Q: Which surface of this Desulfovibrio zinc-ribbon domain-containing protein does the 81-residue minibinder cover?

The target sequence is MSCPACHKKIAIEAHNCPHCGLPVDDALRTQIQESQRVETEKKRIEAKRNRWALLAIFVLGMGWSYFQEPTAQDQAASLRRDAVPKCSSAIEGQAIYGFEWETLALEFIPRFPYAEHMTNDEDTVLLKGSTNIKALLFKNAFGVMVPMEYSCLYDTKSRTVVQVHVIPR

The starting binder is QNASHSSTKKELMRRADNGEVSSEEIQELIQIARMNALTIRKLRSAINLFQRMLRAQRDPQNRRAIRQAIRELQQRLRRLQ

Backbone model:
Amino acid sequence: MSCPACHKKIAIEAHNCPHCGLPVDDALRTQIQESQRVETEKKRIEAKRNRWALLAIFVLGMGWSYFQEPTAQDQAASLRRDAVPKCSSAIEGQAIYGFEWETLALEFIPRFPYAEHMTNDEDTVLLKGSTNIKALLFKNAFGVMVPMEYSCLYDTKSRTVVQVHVIPR
Amino acid sequence: QNASHSSTKKELMRRADNGEVSSEEIQELIQIARMNALTIRKLRSAINLFQRMLRAQRDPQNRRAIRQAIRELQQRLRRLQ
């Protein structure tokens, strides 16, 4: 603790200041300890306030992101990023004996080159595979790879696959 | 994976070399190349396929469509380089 007269460090149990000779009785010792407790408590309050301020800034920043509308271009890019993997997985799940996507022939051909909105539901998109290019093969019960025609009905609002259709060509 | 099968790409390239790619397939390939933003690698892949088809294709209308598609893709490739 610090001497009130000379401001140098002294032991808590000291009976007088070794630097200036000030006697330290129980009353003075109590006063010094209370002053240090007040300083410590003030620092705790400031730290708690700073923590809450940082949380508030984080919460406001998160809220700001929720209120910004994405552009139509960002929405189309987001739709394609979400829909294609989910549709691919759902179609692959229809294969009992195995499947193959023909990736080398399709380097410039997307798995779903065509997309159309359903006539009576603007939130639902039909993603269609190539009409004439063999992009998907399913293995049948005889071990033969069979070219498949495929499509995926995707709900853009719920961001889920509604239905897939996979039939032999 | 299966020892007895060819990949669809290998079969498509064989058919391209032999002039066996149908008019419907040619038109769909051209349409897809036009409809999509393609990277430099994908542009080169598409040009290579169309050049192979052109060398073997006999039908004048298909030859004309493939030639036009190659010109368009080459122009797009130059803009990106």
């Amino acid at each position: 603790m610090s001497c009130p007269a000379c401001h140098k460090k002294i032991a808590i149990e000291a009976h007088n200041c070794p630097h200036c000779g000030l006697p330290v009785d129980d009353a003075l010792r109590t006063q010094i300890q209370e002053s240090q407790r007040v300083e410590t408590e003030k620092k705790r309050i400031e730290a708690k306030r700073n923590r809450w301020a940082l949380l508030a800034i984080f919460v406001l920043g998160m809220g700001w992101s929720y209120f910004q509308e994405p552009t139509a271009q960002d929405q189309a890019a987001s739709l394609r990023r979400d829909a294609v993997p989910k549709c691919s997985s759902a179609i692959e799940g229809q294969a009992i004996y195995g499947f193959e996507w023909e990736t080398l022939a399709l380097e410039f051909i997307p798995r779903f080159p065509y997309a159309e909105h359903m006539t009576n539901d603007e939130d639902t998109v039909l993603l269609k595979g190539s009409t004439n290019i063999k992009a998907l093969l399913f293995k049948n019960a005889f071990g033969v790879m069979v070219p498949m025609e495929y499509s995926c009905l995707y709900d853009t609002k719920s961001r889920t696959v509604v239905q897939v259709h996979v039939i032999p060509r | 994976q299966n020892a007895s099968h060819s990949s669809t790409k290998k079969e498509l390239m064989r058919r391209a070399d032999n002039g066996e790619v149908s008019s419907e397939e040619i038109q769909e390939l051209i349409q897809i190349a036009r409809m999509n933003a393609l990277t430099i690698r994908k542009l080169r892949s598409a040009i290579n396929l169309f050049q192979r088809m052109l060398r073997a294709q006999r039908d004048p209308q298909n030859r004309r469509a493939i030639r036009q598609a190659i010109r368009e893709l080459q122009q797009r490739l130059r803009r990106l380089q």

A: Mostly loops: the target's stretch from E102 to P113, the strand residue Y114, and the segment from S130 to K134. All structures and binding effects here come from evaluating modelled interfaces, not from measurement.

Q: The first trial is M35D, in the binder's helix 2. What happens?

A: M35 rests against the target's Y114. The substitution is predicted to be neutral, so the starting design remains the current lead. The binder shifts and D35 finds no lasting partner, which suggests that the methionine's contact is dispensable.

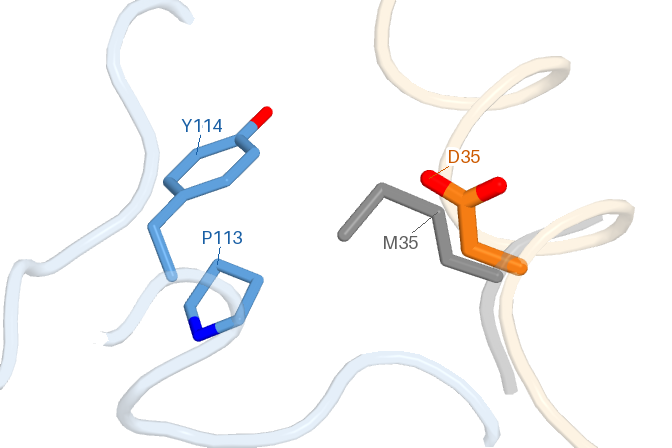
M35D near the target's P113 and Y114, with the old side chain gray, the new one orange and target residues blue. In every panel, a dashed line is a polar contact in that particular model; a bond that most other predictions lack is treated as absent in the text.

Q: What about I32A, on the same helix?

A: I32 lies against the target's I109 and P113. Computed binding goes down sharply. The model cannot place the binder reliably, probably because alanine is too small to cover this hydrophobic patch.

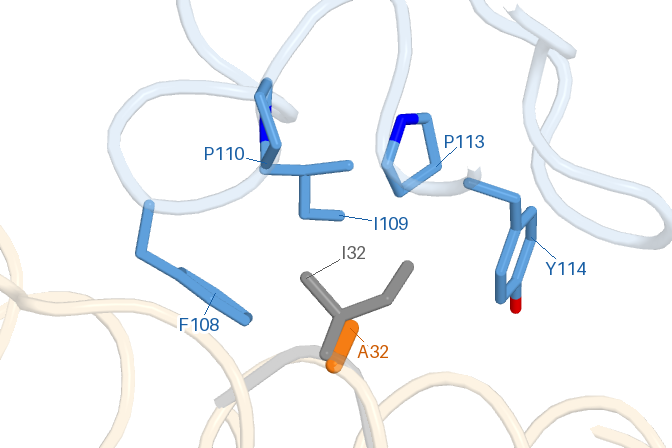
I32A laid onto the earlier pose, by the target's I109 and P113.

Q: And A33M, R41N and A46V together?

A: Both alanines touch the target's F108, while R41, in helix 3, forms a salt bridge with the target's E107. The trio comes out level in the prediction and is not kept. In a shifted pose, M33 and N41 lose contact, while V46 stays on F108, joined by the binder's L12 and M13. Gains may offset losses.

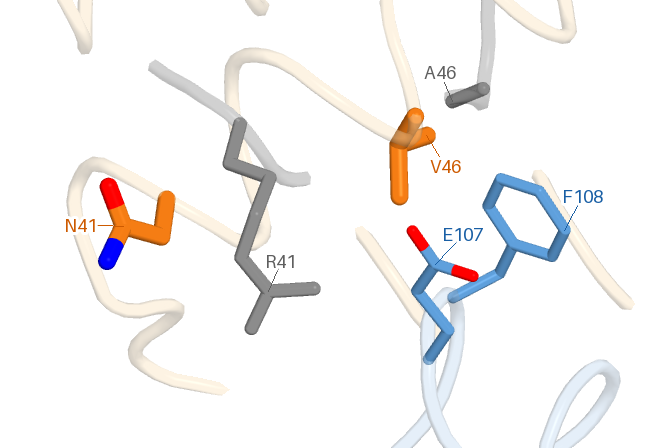
A46V and R41N beside the target's E107 and F108.

Q: What does E28Q do?

A: E28, in helix 2, hydrogen-bonds to the target's Y114, S130 and N132, and to the backbone of T131 and N132. The variant is far less likely to bind, by the model. No dependable pose emerges. Glutamine is similar in size, so the site probably needs the carboxylate's charge and its accepting oxygens.

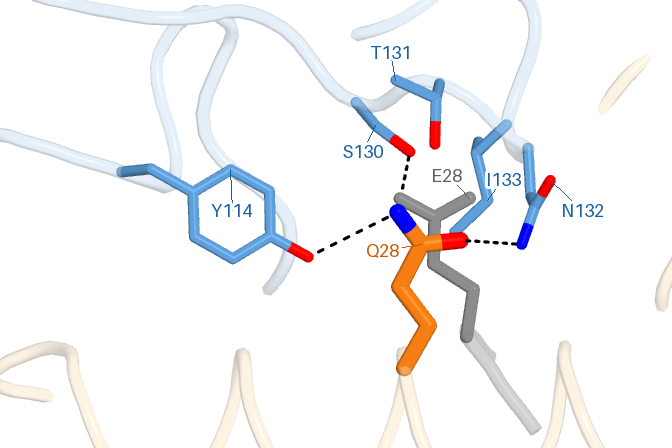
E28Q among the target's Y114, S130, T131 and N132.

Q: How do K9R, E28R and R41W fare?

A: K9, in helix 1, touches the target's A105, E28 holds its hydrogen-bond network, and R41 pairs with the target's E107. The set comes out far behind in the prediction, with no reliable placement. Charge reversal at position 28 is a plausible cause, though the trial does not isolate it.

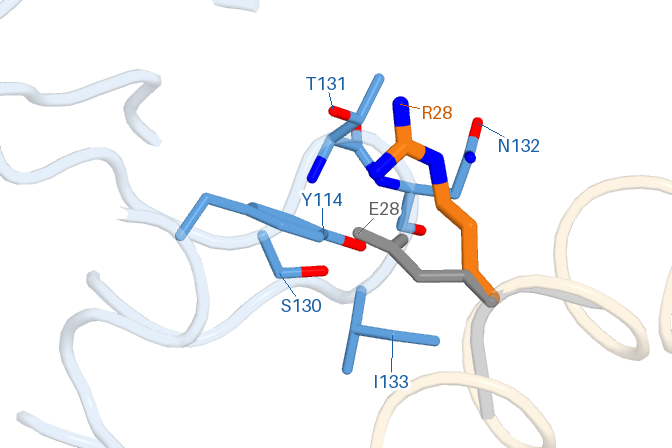
E28R laid onto the earlier pose, by the target's Y114, S130 and N132.

Q: And E28D?

A: This shortens the side chain reaching the target's Y114 and S130 to N132. It is predicted to be neutral, and E28 stays. D28 still bonds to Y114, S130 and the N132 backbone, supporting the idea that the acid matters more than its reach.

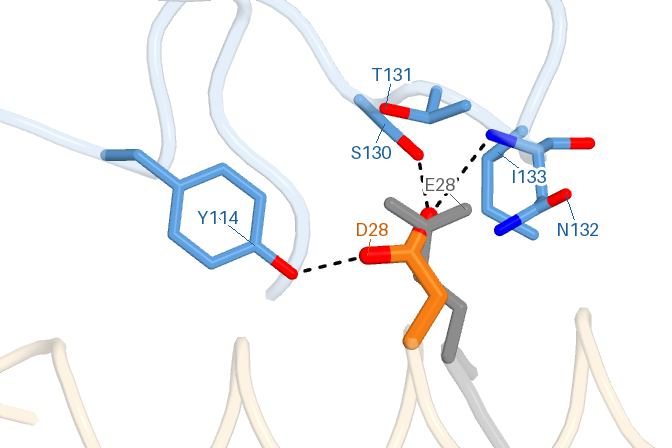
E28D with the target's Y114, S130 and N132.

Q: What comes of S7R, in helix 1?

A: S7 only grazes the target's E102. Computed binding holds steady, and the substitution is dropped. R7 forms a salt bridge with the target's E100, which also bonds to the binder's S4. Such pairs may barely repay the cost of shedding water.

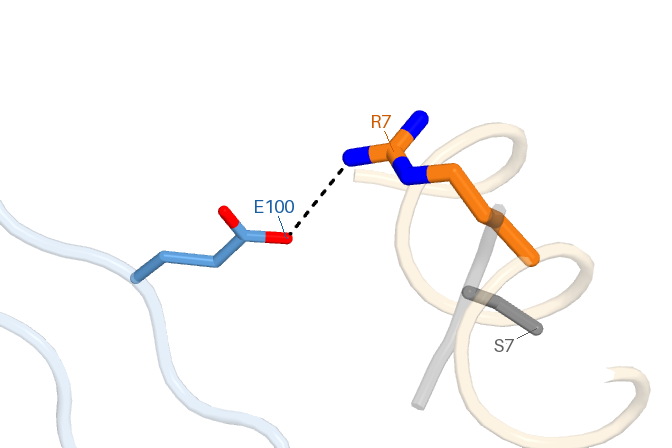
S7R by the target's E100, with the old binder laid onto the new pose.

Q: How does E28Y do?

A: It replaces the acid bonded to the target's Y114, S130 and N132 with an aromatic ring. It is predicted to be strongly deleterious, leaving no trustworthy pose. A bulky, neutral tyrosine probably cannot reproduce the carboxylate's network.

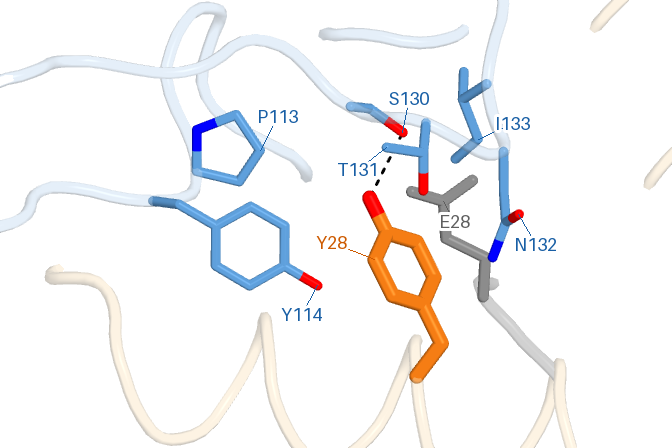
E28Y near the target's Y114, S130 and N132.

Q: What about K42E, in helix 3?

A: K42 leans on the target's E107 and F108. The variant ties with the current lead in the prediction and is set aside. E42 keeps both contacts, while the binder's N36 and A37 reach the target's R80 and Q73, respectively. Charge seems to matter little here.

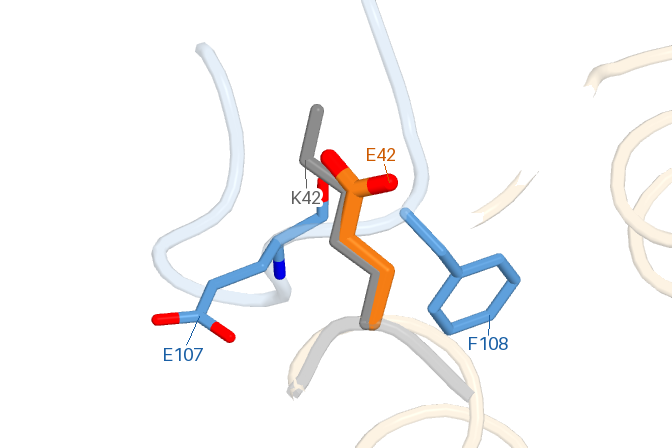
K42E by the target's E107 and F108, with the old binder laid onto the new pose.

Q: And E25L, E28R and L29I, all in helix 2?

A: E25 brushes the target's N132, E28 makes its hydrogen bonds, and L29 sits against the target's F108, I109 and I133. Computed binding goes down steeply, and the placement becomes uncertain. Losing the acid at position 28 is again suspect, but the other substitutions may contribute.

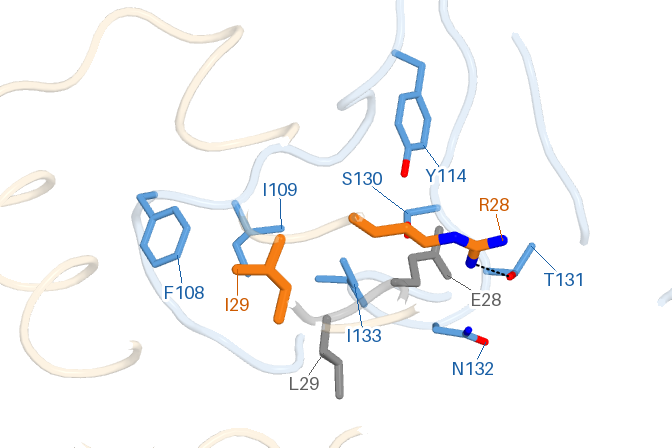
E28R and L29I near the target's F108, I109, Y114 and N132.

Q: What happens with I32W?

A: I32 covers the target's I109 and P113. Tryptophan is predicted to be neutral, so isoleucine stays. W32 keeps both partners and adds the target's P110, but the binder moves and its E28 loses some contacts. The position seems to need hydrophobic bulk without rewarding extra.

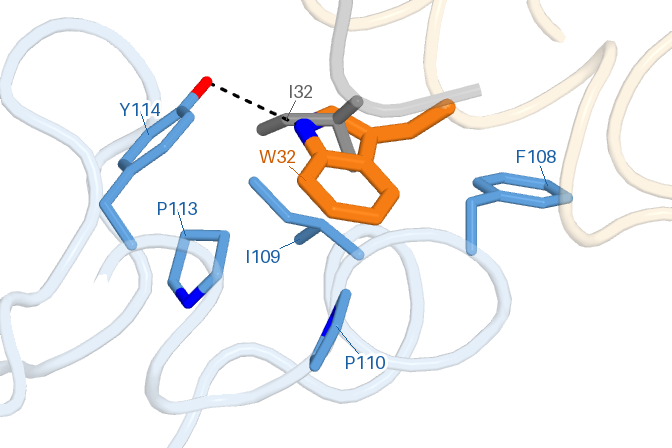
I32W against the target's I109, P110 and P113.

Q: And N2Y?

A: N2, in the binder's opening loop, has no regular partner on the target. Computed binding is about unchanged, and the substitution is not kept. Y2 finds no partner either, probably being too far away.

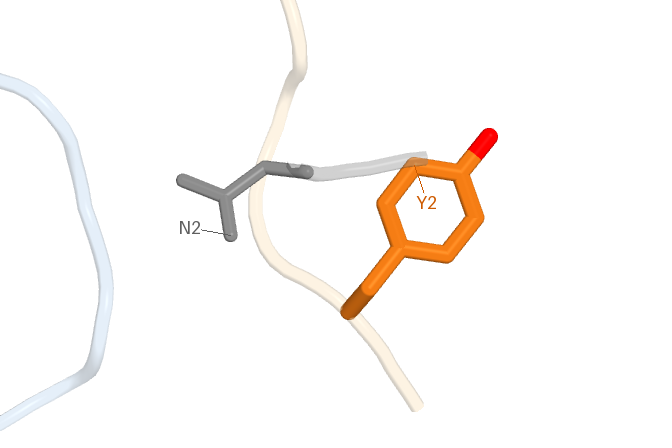
N2Y, with the old binder laid onto the new pose and no target residue close enough to draw.

Q: What does R71Q do?

A: R71, in helix 4, makes no lasting contact with the target. The variant comes out ahead in the prediction and becomes the current lead. Q71 makes none either, and the binder's L38 leaves the target's F108, so the contacts do not explain the gain.

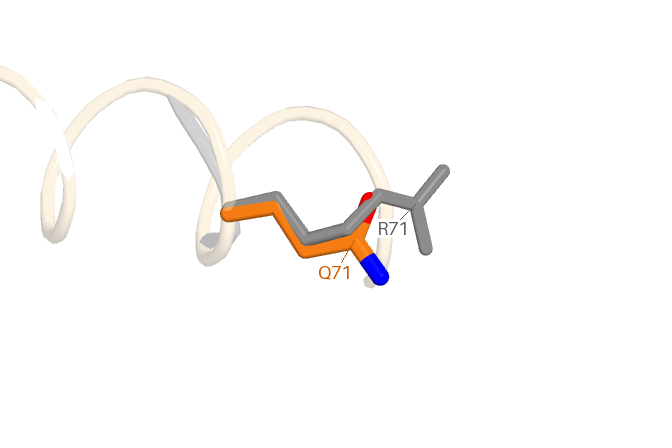
R71Q, with the old binder laid onto the new pose and no target residue near enough to show.

Q: How does L29F fare on that background?

A: L29 now touches the target's F108 and I133. The variant is about as likely to bind, by the model, and leucine stays. F29 also reaches the target's L106 and I109, but the binder's E28 loses a hydrogen bond to N132, perhaps cancelling the added packing.

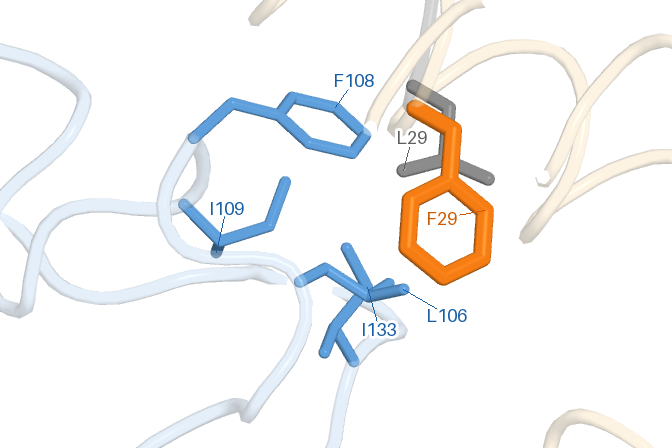
L29F among the target's L106, F108, I109 and I133.

Q: What about K9Y?

A: In the current lead, K9 only skims the target's A105 and L106. The substitution is predicted to be beneficial and is carried forward. Y9 settles against both, and the binder's S7 and T8 gain hydrogen bonds to the target. The ring probably suits these nonpolar residues better than a charged lysine does.

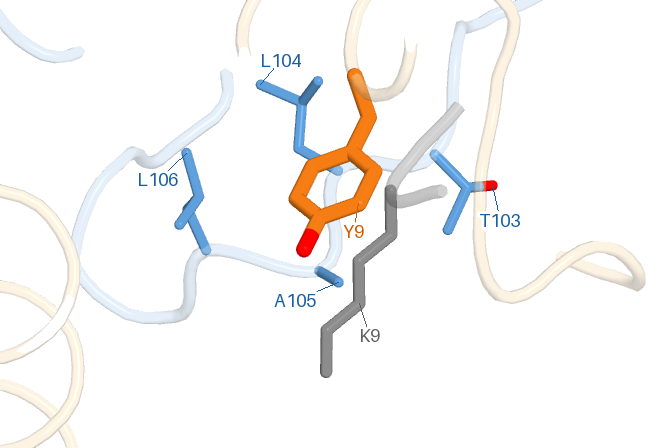
K9Y beside the target's L104, A105 and L106.

Q: And E25Y, L38V and K42Q together?

A: E25 rests on the target's N132, the loop residue L38 grazes the target's Q73, and K42 lies along the target's E107 and F108. Computed binding goes up, and all three are kept. Y25 covers N132 and neighbouring I133, V38 has no persistent contact, and Q42 retains lysine's partners. Tyrosine's broader packing may help, but no substitution can be credited alone.

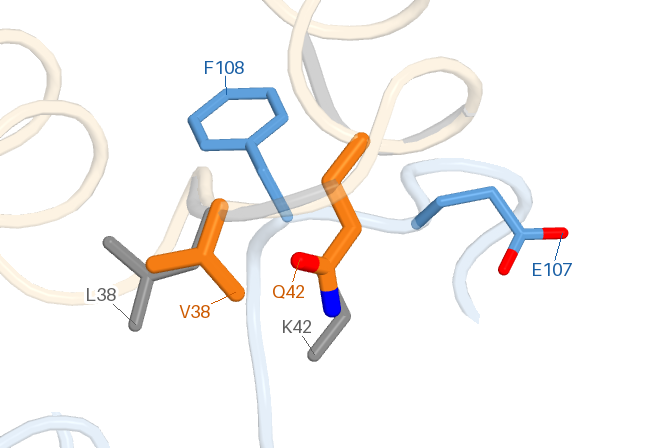
K42Q and L38V with the target's E107 and F108, the old binder laid onto the new pose.

Q: Which design is best overall?

A: The one carrying K9Y, E25Y, L38V, K42Q and R71Q. It comes out far ahead of the start in the prediction, with a confidently modelled interface.

Its sequence is QNASHSSTYKELMRRADNGEVSSEYIQELIQIARMNAVTIRQLRSAINLFQRMLRAQRDPQNRRAIRQAIQELQQRLRRLQ

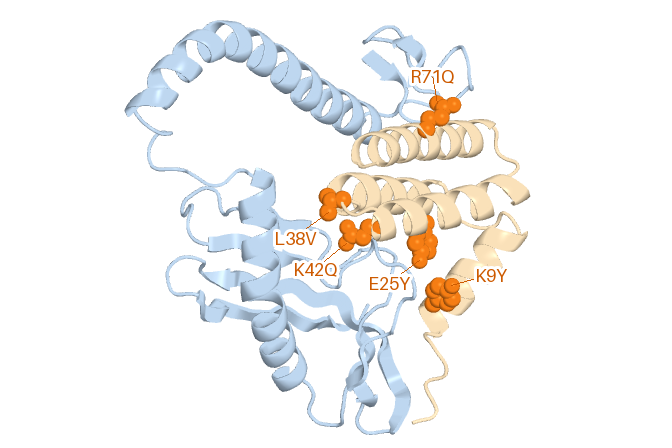
The final complex, target pale blue and binder pale orange, with side chains that differ from the start as orange spheres.

Q: What does this target want from a binder?

A: The predictions favor an acid at binder position 28, facing the target's Y114 and S130 to N132, and a sizeable hydrophobic residue at 32, over the target's I109 and P113. They favor tyrosine at 9, against the target's A105 and L106, and possibly at 25. The best design also keeps nonpolar A33, A46 and L49 around the target's F108, and Q71, whose predicted benefit is unexplained. Binder positions 35 and 42 appear tolerant. What to avoid, by the model, is removing the acid at 28 or shrinking 32 to alanine.